Substitutions in a minibinder against a SnoaL-like protein

The starting design is a 65-residue minibinder that rests two helices on its target, a SnoaL-like domain-containing protein from Flavobacteriaceae. The structures, and every verdict on whether a change helps, harms or maintains binding, come from computation rather than measurement.

Target sequence: MEDFKKIWNDWCESWTITNNTEREQELQKFIAEDFKYTDPLQAVNGRAQISDYIGQFQEQFPGTTFVPTKILSHHDRYLIKWDMLNEKNEVVDDGTSFALVEDNRLKDITGFFDVENYPNL

Starting binder: MSPRARRKLDFLRDALKHLIKTSKKALKKADGGDKEKTIAKIKSNIDTFLMFAKPIYLSALKDDN

In silico complex, binder last:
């Protein structure tokens, strides 16, 4: 759990690195070479593609950060609830991610957040 | 309007301001003769803005209740 908390914090920090080369260099320290990232908006593979995806987000929403609020885990499988914060550190939105770890590296991250009207349930 | 919905709309407004800034920067480079790269950059900025903005404004609609 403590090792994963560090990995996840480094992952969140990578979403604040604006230089693409620096971001990719940081990511390679803790994500697998065959890393897969999927959320409702995009599915990408590998370190270069995820670095580019993060860069696209940063260009449109500079100063936006992500912070974990709860982590559940078993058998190298992790469920992370997170908040999205604006540049004033106010919560703008939130979501959930599922993560797999292999060889102390993030292997797969699948993000979940609503892209349809929220259910009334 | 709820404070959460307002923060989401303010966030989207600020993102639109950034889209204008990046488009102006791309047009400045076009004056240097990189027309096709400029058009591609502006299109990419618009497409990525719309992609990332959609879940946020849909979320704001829920917050109005």
């Amino acid at each position: 759990m403590e090792d994963f908390k560090k990995i996840w914090n480094d992952w969140c920090e990578s979403w604040t690195i604006t230089n693409n080369t620096e971001r990719e260099q940081e990511l390679q320290k803790f994500i697998a070479e065959d890393f897969k990232y999927t959320d409702p908006l995009q599915a990408v593979n590998g370190r270069a593609q995820i670095s580019d995806y993060i860069g696209q987000f940063q260009e449109q929403f500079p100063g936006t950060t992500f912070v974990p609020t709860k982590i559940l885990s078993h058998h190298d499988r992790y469920l992370i609830k997170w908040d999205m914060l604006n540049e004033k550190n106010e919560v703008v939105d939130d979501g959930t991610s599922f993560a797999l770890v292999e060889d102390n590296r993030l292997k797969d991250i699948t993000g979940f957040f609503d892209v349809e009207n929220y259910p009334n349930l | 309007m709820s404070p959460r919905a307002r923060r989401k709309l303010d966030f989207l407004r600020d993102a639109l301001k950034h889209l204008i800034k990046t488009s102006k920067k791309a047009l400045k480079k076009a004056d240097g003769g990189d027309k096709e790269k400029t058009i591609a950059k502006i299109k990419s900025n618009i497409d990525t803005f719309l992609m990332f903005a959609k879940p946020i404004y849909l979320s704001a609609l829920k917050d109005d209740n």

Binder helix 1 lies along target F61, P62 and the stretch from V91 to D93. Helix 2 runs past target Q56 and F57 toward L41, F113 and V115, and also touches F61. Each step makes one substitution in the running best, initially the starting design.

Step 1. Binder I56, in helix 2, packs against target F61 and M84. What does I56L do?
Prediction: The modelled interaction gets weaker, and the binder has no reliable placement. Leucine matches isoleucine in size and hydrophobicity but branches farther from the backbone, so shape probably matters here.

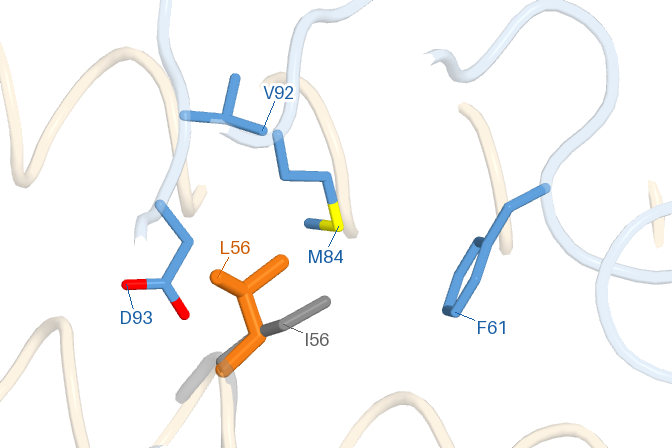
I56L beside target F61 and M84, with the old side chain gray, the new one orange and target residues blue. These views use one predicted model apiece and draw its polar contacts as dashes; the description keeps to bonds found in a majority of the models.

Step 2. Binder F11, in helix 1, lies against target F61, T64, M84, N86 and V92. How does F11K fare?
Prediction: It is strongly deleterious, leaving the binding arrangement uncertain. A likely cause is the cost of putting a charge among largely nonpolar neighbors with no acidic partner.

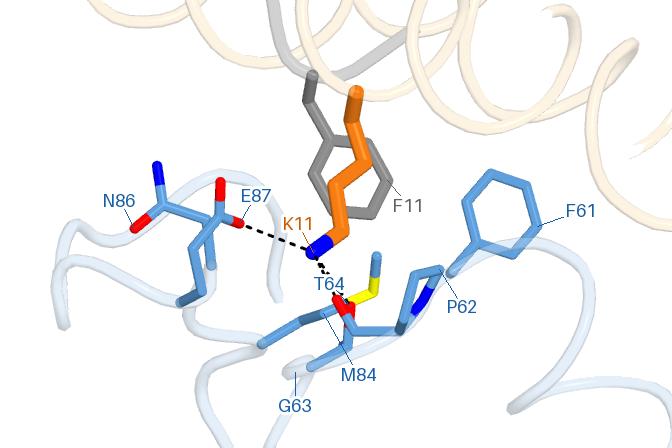
F11K with target F61, T64, M84 and N86.

Step 3. In helix 2, binder F52 contacts target L41, Y53, Q56, F57 and F61. What follows from F52A?
Prediction: The substitution is deleterious, and no dependable complex emerges. A methyl group presumably cannot fill the aromatic-rich space that the ring occupies.

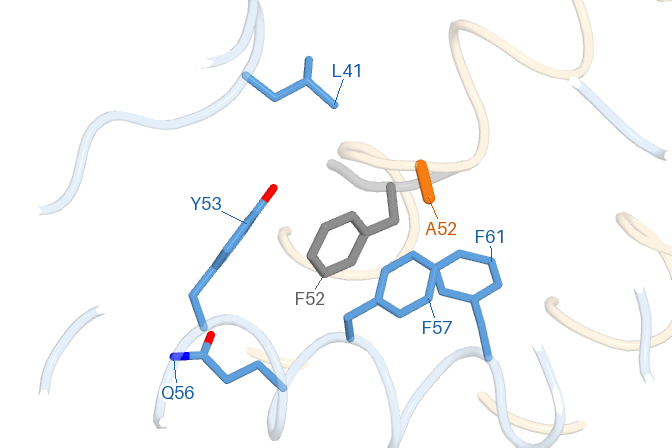
F52A among target L41, Y53, Q56, F57 and F61.

Step 4. Binder F11 spans the patch from target F61 to V92. What happens with F11L?
Prediction: The effect is neutral. L11 keeps only the F61 contact, while binder L12 now packs on F61 too. An uncharged, hydrophobic side chain seems sufficient, perhaps because its neighbor compensates for the shorter reach.

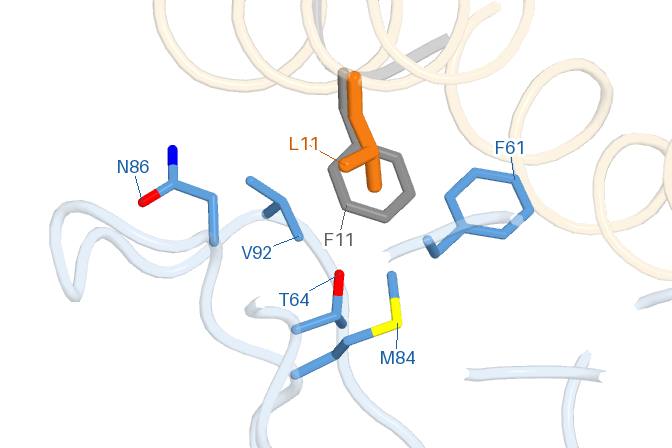
F11L near target F61, T64, M84, N86 and V92.

Step 5. Binder F52 sits among target L41, Y53, F57 and F61. What does F52Y, which adds a hydroxyl, do?
Prediction: The modelled interaction weakens, and the binder's position becomes doubtful. The hydroxyl may lack room or a hydrogen-bond partner. Together with F52A, this suggests a site closely matched to phenylalanine.

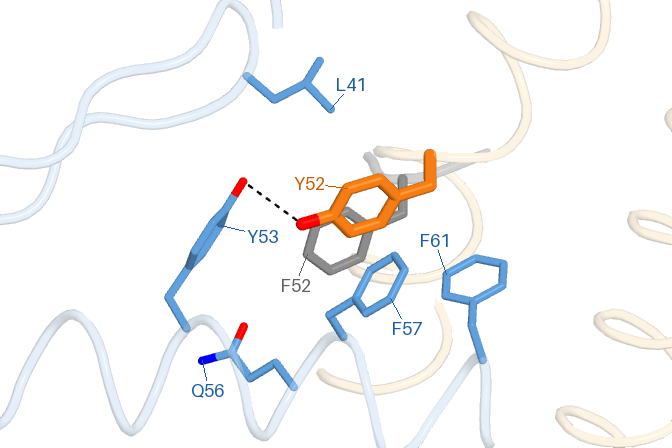
F52Y with target L41, Y53, F57 and F61.

Step 6. Binder A53, in helix 2, only grazes target F61. What is the effect of A53V?
Prediction: Valine is deleterious, with no trustworthy docking. The contacts do not explain this, though a β-branched residue may crowd its neighbors or destabilize the helix.

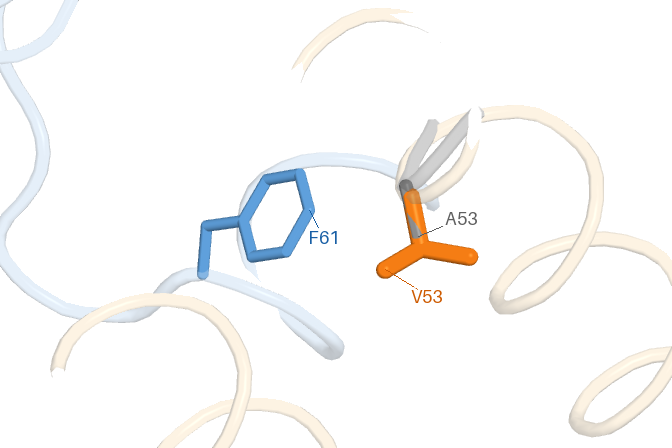
A53V next to target F61.

Step 7. Near the end of helix 2, binder S59 brushes target D93. How does S59M compare?
Prediction: Modelled binding holds steady. M59 packs on target D114, and binder K8 gains a hydrogen bond to the V92 backbone. However, K8 loses its salt bridge with D93, and binder F11 and L58 lose contact with N86 and V115, respectively. The gains and losses appear to cancel.

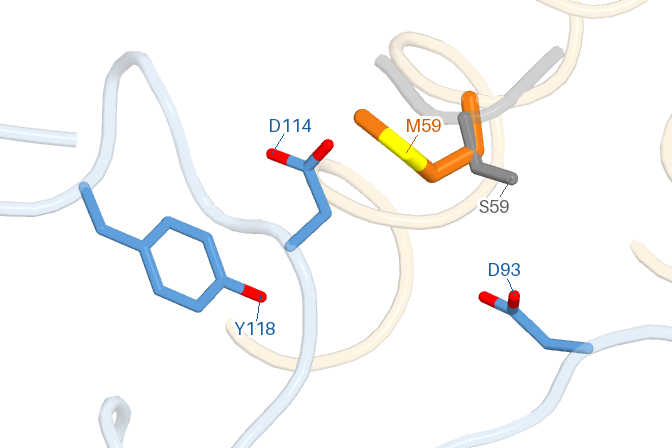
S59M near target D93, D114 and Y118.

Step 8. Binder K62, late in helix 2, has no steady target contact. What does the charge reversal K62D do?
Prediction: It is neutral, although D62 comes close to the like charge of target D114. Water probably screens the repulsion at this peripheral position.

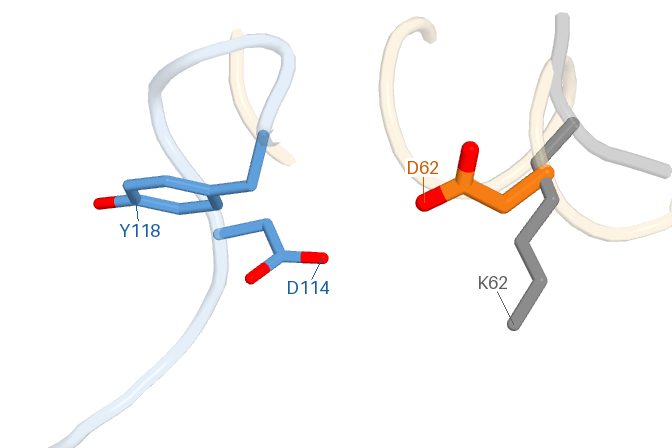
K62D near target D114 and Y118.

Step 9. Binder P55, within helix 2, packs on target L41, F113 and V115. What comes of P55L?
Prediction: The modelled interaction is about as strong as before. L55 keeps L41 and F113, trading V115 for P40 and Y118. Binder K54 reaches target L121, while binder F52 loses Q56. This nonpolar patch seems to accept either shape.

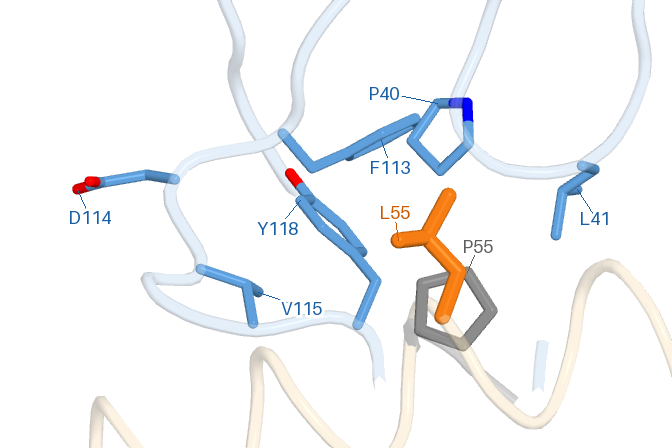
P55L with target P40, L41, F113, V115 and Y118.

Step 10. The ring of binder F11 touches target T64 and N86 as well as F61, M84 and V92. How does F11Y fare?
Prediction: The modelled interaction gets stronger, and F11Y enters the running best. Y11 retains the packing on F61, M84, N86 and V92 and hydrogen-bonds to T64. Leucine is tolerated here and lysine is not, so the site appears to need nonpolar bulk and to reward a hydroxyl at its polar rim.

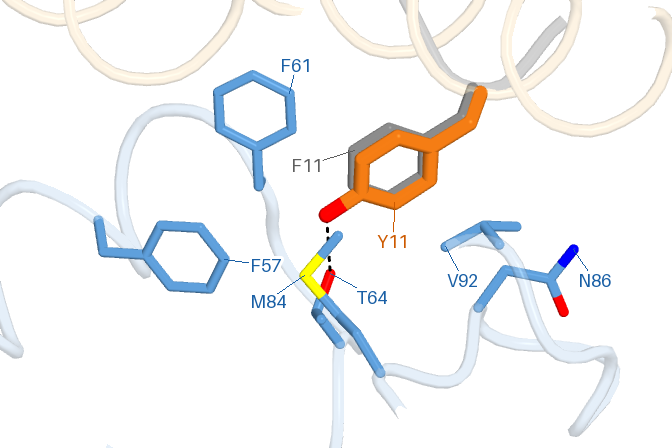
F11Y among target F61, T64, M84, N86 and V92.

Step 11. Binder L12, in helix 1, makes only glancing contact with target F61. What does L12Y do?
Prediction: It is severely deleterious, and the complex cannot be placed with confidence. The large ring may crowd F61 or disturb packing between the binder's helices, but the contacts leave the cause open.

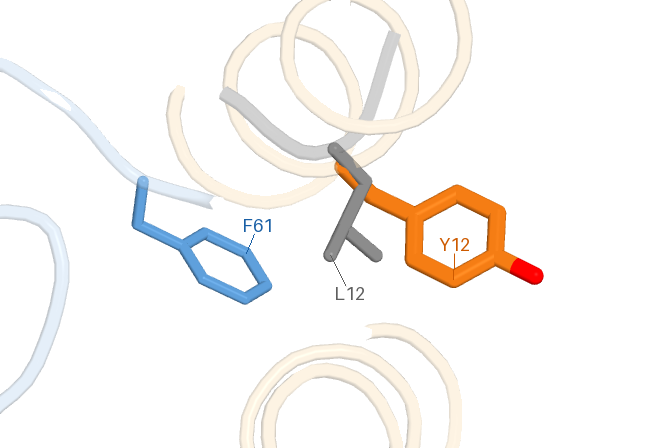
L12Y beside target F61.

Step 12. Binder K8, in helix 1, lies against target V92 and D93. What is the result of K8V?
Prediction: The substitution is beneficial and joins F11Y in the running best. V8 touches only V92. In helix 2, binder I56 picks up packing on F61, L58 packs on D114, and S59 hydrogen-bonds to the V92 backbone. A compact hydrophobic residue plausibly suits V92 and lets the other helix settle closer.

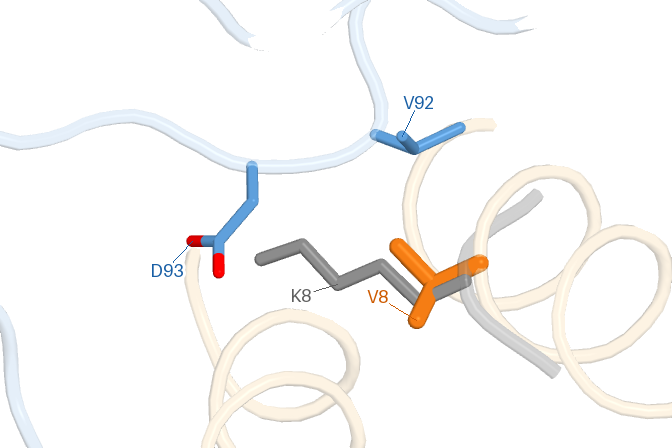
K8V with target V92 and D93.

Step 13. Binder A15, in helix 1, packs on target F61. What happens with A15V?
Prediction: The modelled interaction gets weaker. V15 still touches F61, and binder L12 and I56 gain contacts with F61 and D93, respectively. But binder Y11 loses M84, and H18 loses both its packing on P62 and a hydrogen bond to the E59 backbone. The extra bulk probably nudges helix 1 out of position.

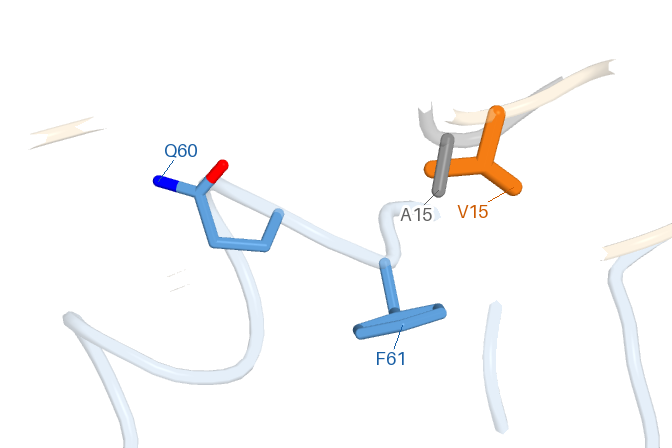
A15V near target Q60 and F61.

Step 14. Binder L58, in helix 2, rests on target D114, V115 and E116. How does L58F compare?
Prediction: Phenylalanine is beneficial and is carried forward with F11Y and K8V. F58 covers V115, E116 and N117, and binder L12 packs on F61. Binder K41 loses its salt bridge with E59, and M51 loses contact with Q42. The broad ring may fit this loop well enough to outweigh those losses.

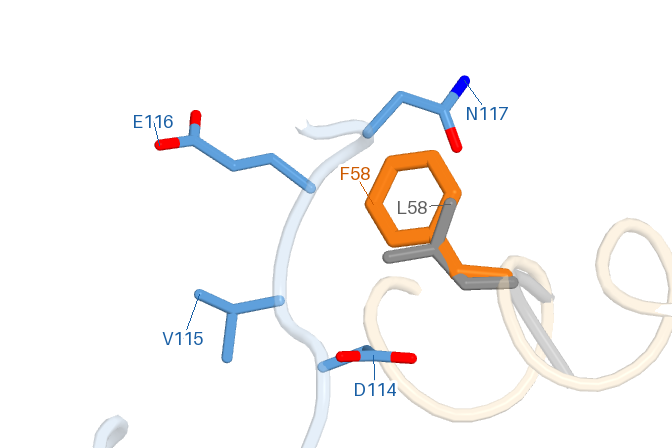
L58F against target D114, V115, E116 and N117.

Step 15. Binder N45, in helix 2, scarcely reaches target E59 and Q60. What does N45K do?
Prediction: The change is neutral. K45 forms a salt bridge with E59 and a backbone hydrogen bond with Q60, and binder M51 regains Q42. Meanwhile, binder T48 loses Q56 and F49 loses Q60. The new polar bonds, which probably compete with water, seem only to offset the lost packing.

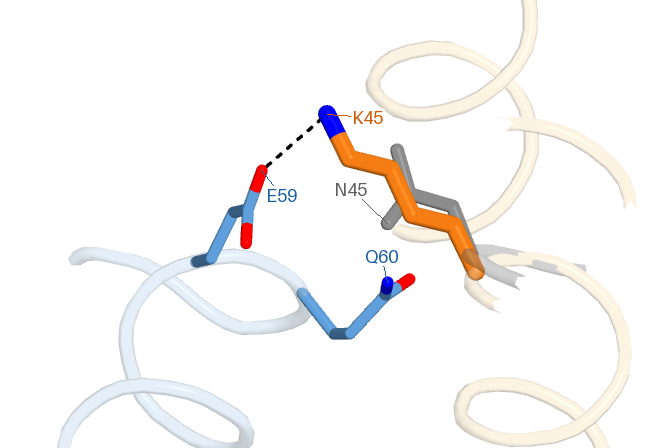
N45K with target E59 and Q60.

Step 16. Binder R7, in helix 1, packs on target E90 and hydrogen-bonds to the V91 backbone. What follows from R7Y?
Prediction: The modelled interaction becomes much weaker. Y7 keeps the E90 contact but not the hydrogen bond, and binder Y11 loses M84. Arginine's long, positively charged side chain likely anchors this end of the helix beside an acidic loop.

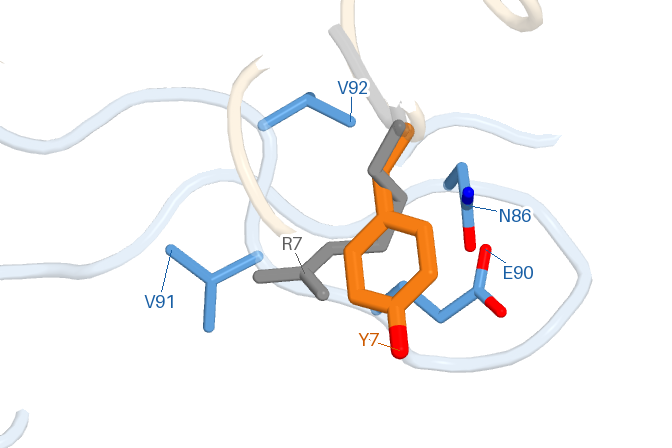
R7Y near target N86, E90, V91 and V92.

The best design overall carries K8V, F11Y and L58F. It is predicted to bind far better than the start, with a confidently modelled interface.

Final binder: MSPRARRVLDYLRDALKHLIKTSKKALKKADGGDKEKTIAKIKSNIDTFLMFAKPIYFSALKDDN

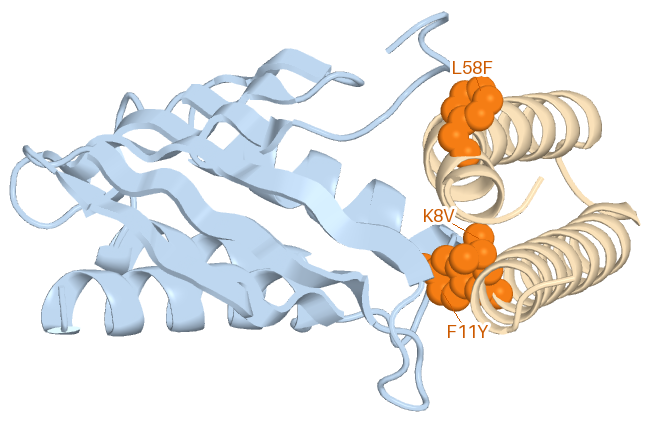
The final complex, with the target pale blue, the binder pale orange and side chains that differ from the start as orange spheres.

The predictions favor a closely fitted hydrophobic core around target F61. At binder position 52 they favor phenylalanine over alanine or tyrosine, and at 56 isoleucine over leucine. Position 11 does best with tyrosine, which packs on F61, M84 and V92 while hydrogen-bonding to T64. Nearby, they favor keeping A15, A53 and L12, where bulkier replacements weaken modelled binding.

Around that core, the predictions favor arginine at binder position 7 for the target V91 backbone, a compact hydrophobic residue at 8 for V92, and an aromatic ring at 58 for the V115 to N117 loop. Positions 45, 55, 59 and 62 tolerate the substitutions tried without a predicted gain. The main things to avoid are a positive charge at 11, tyrosine at 7 or 12, and added bulk where the helices already lie close to F61.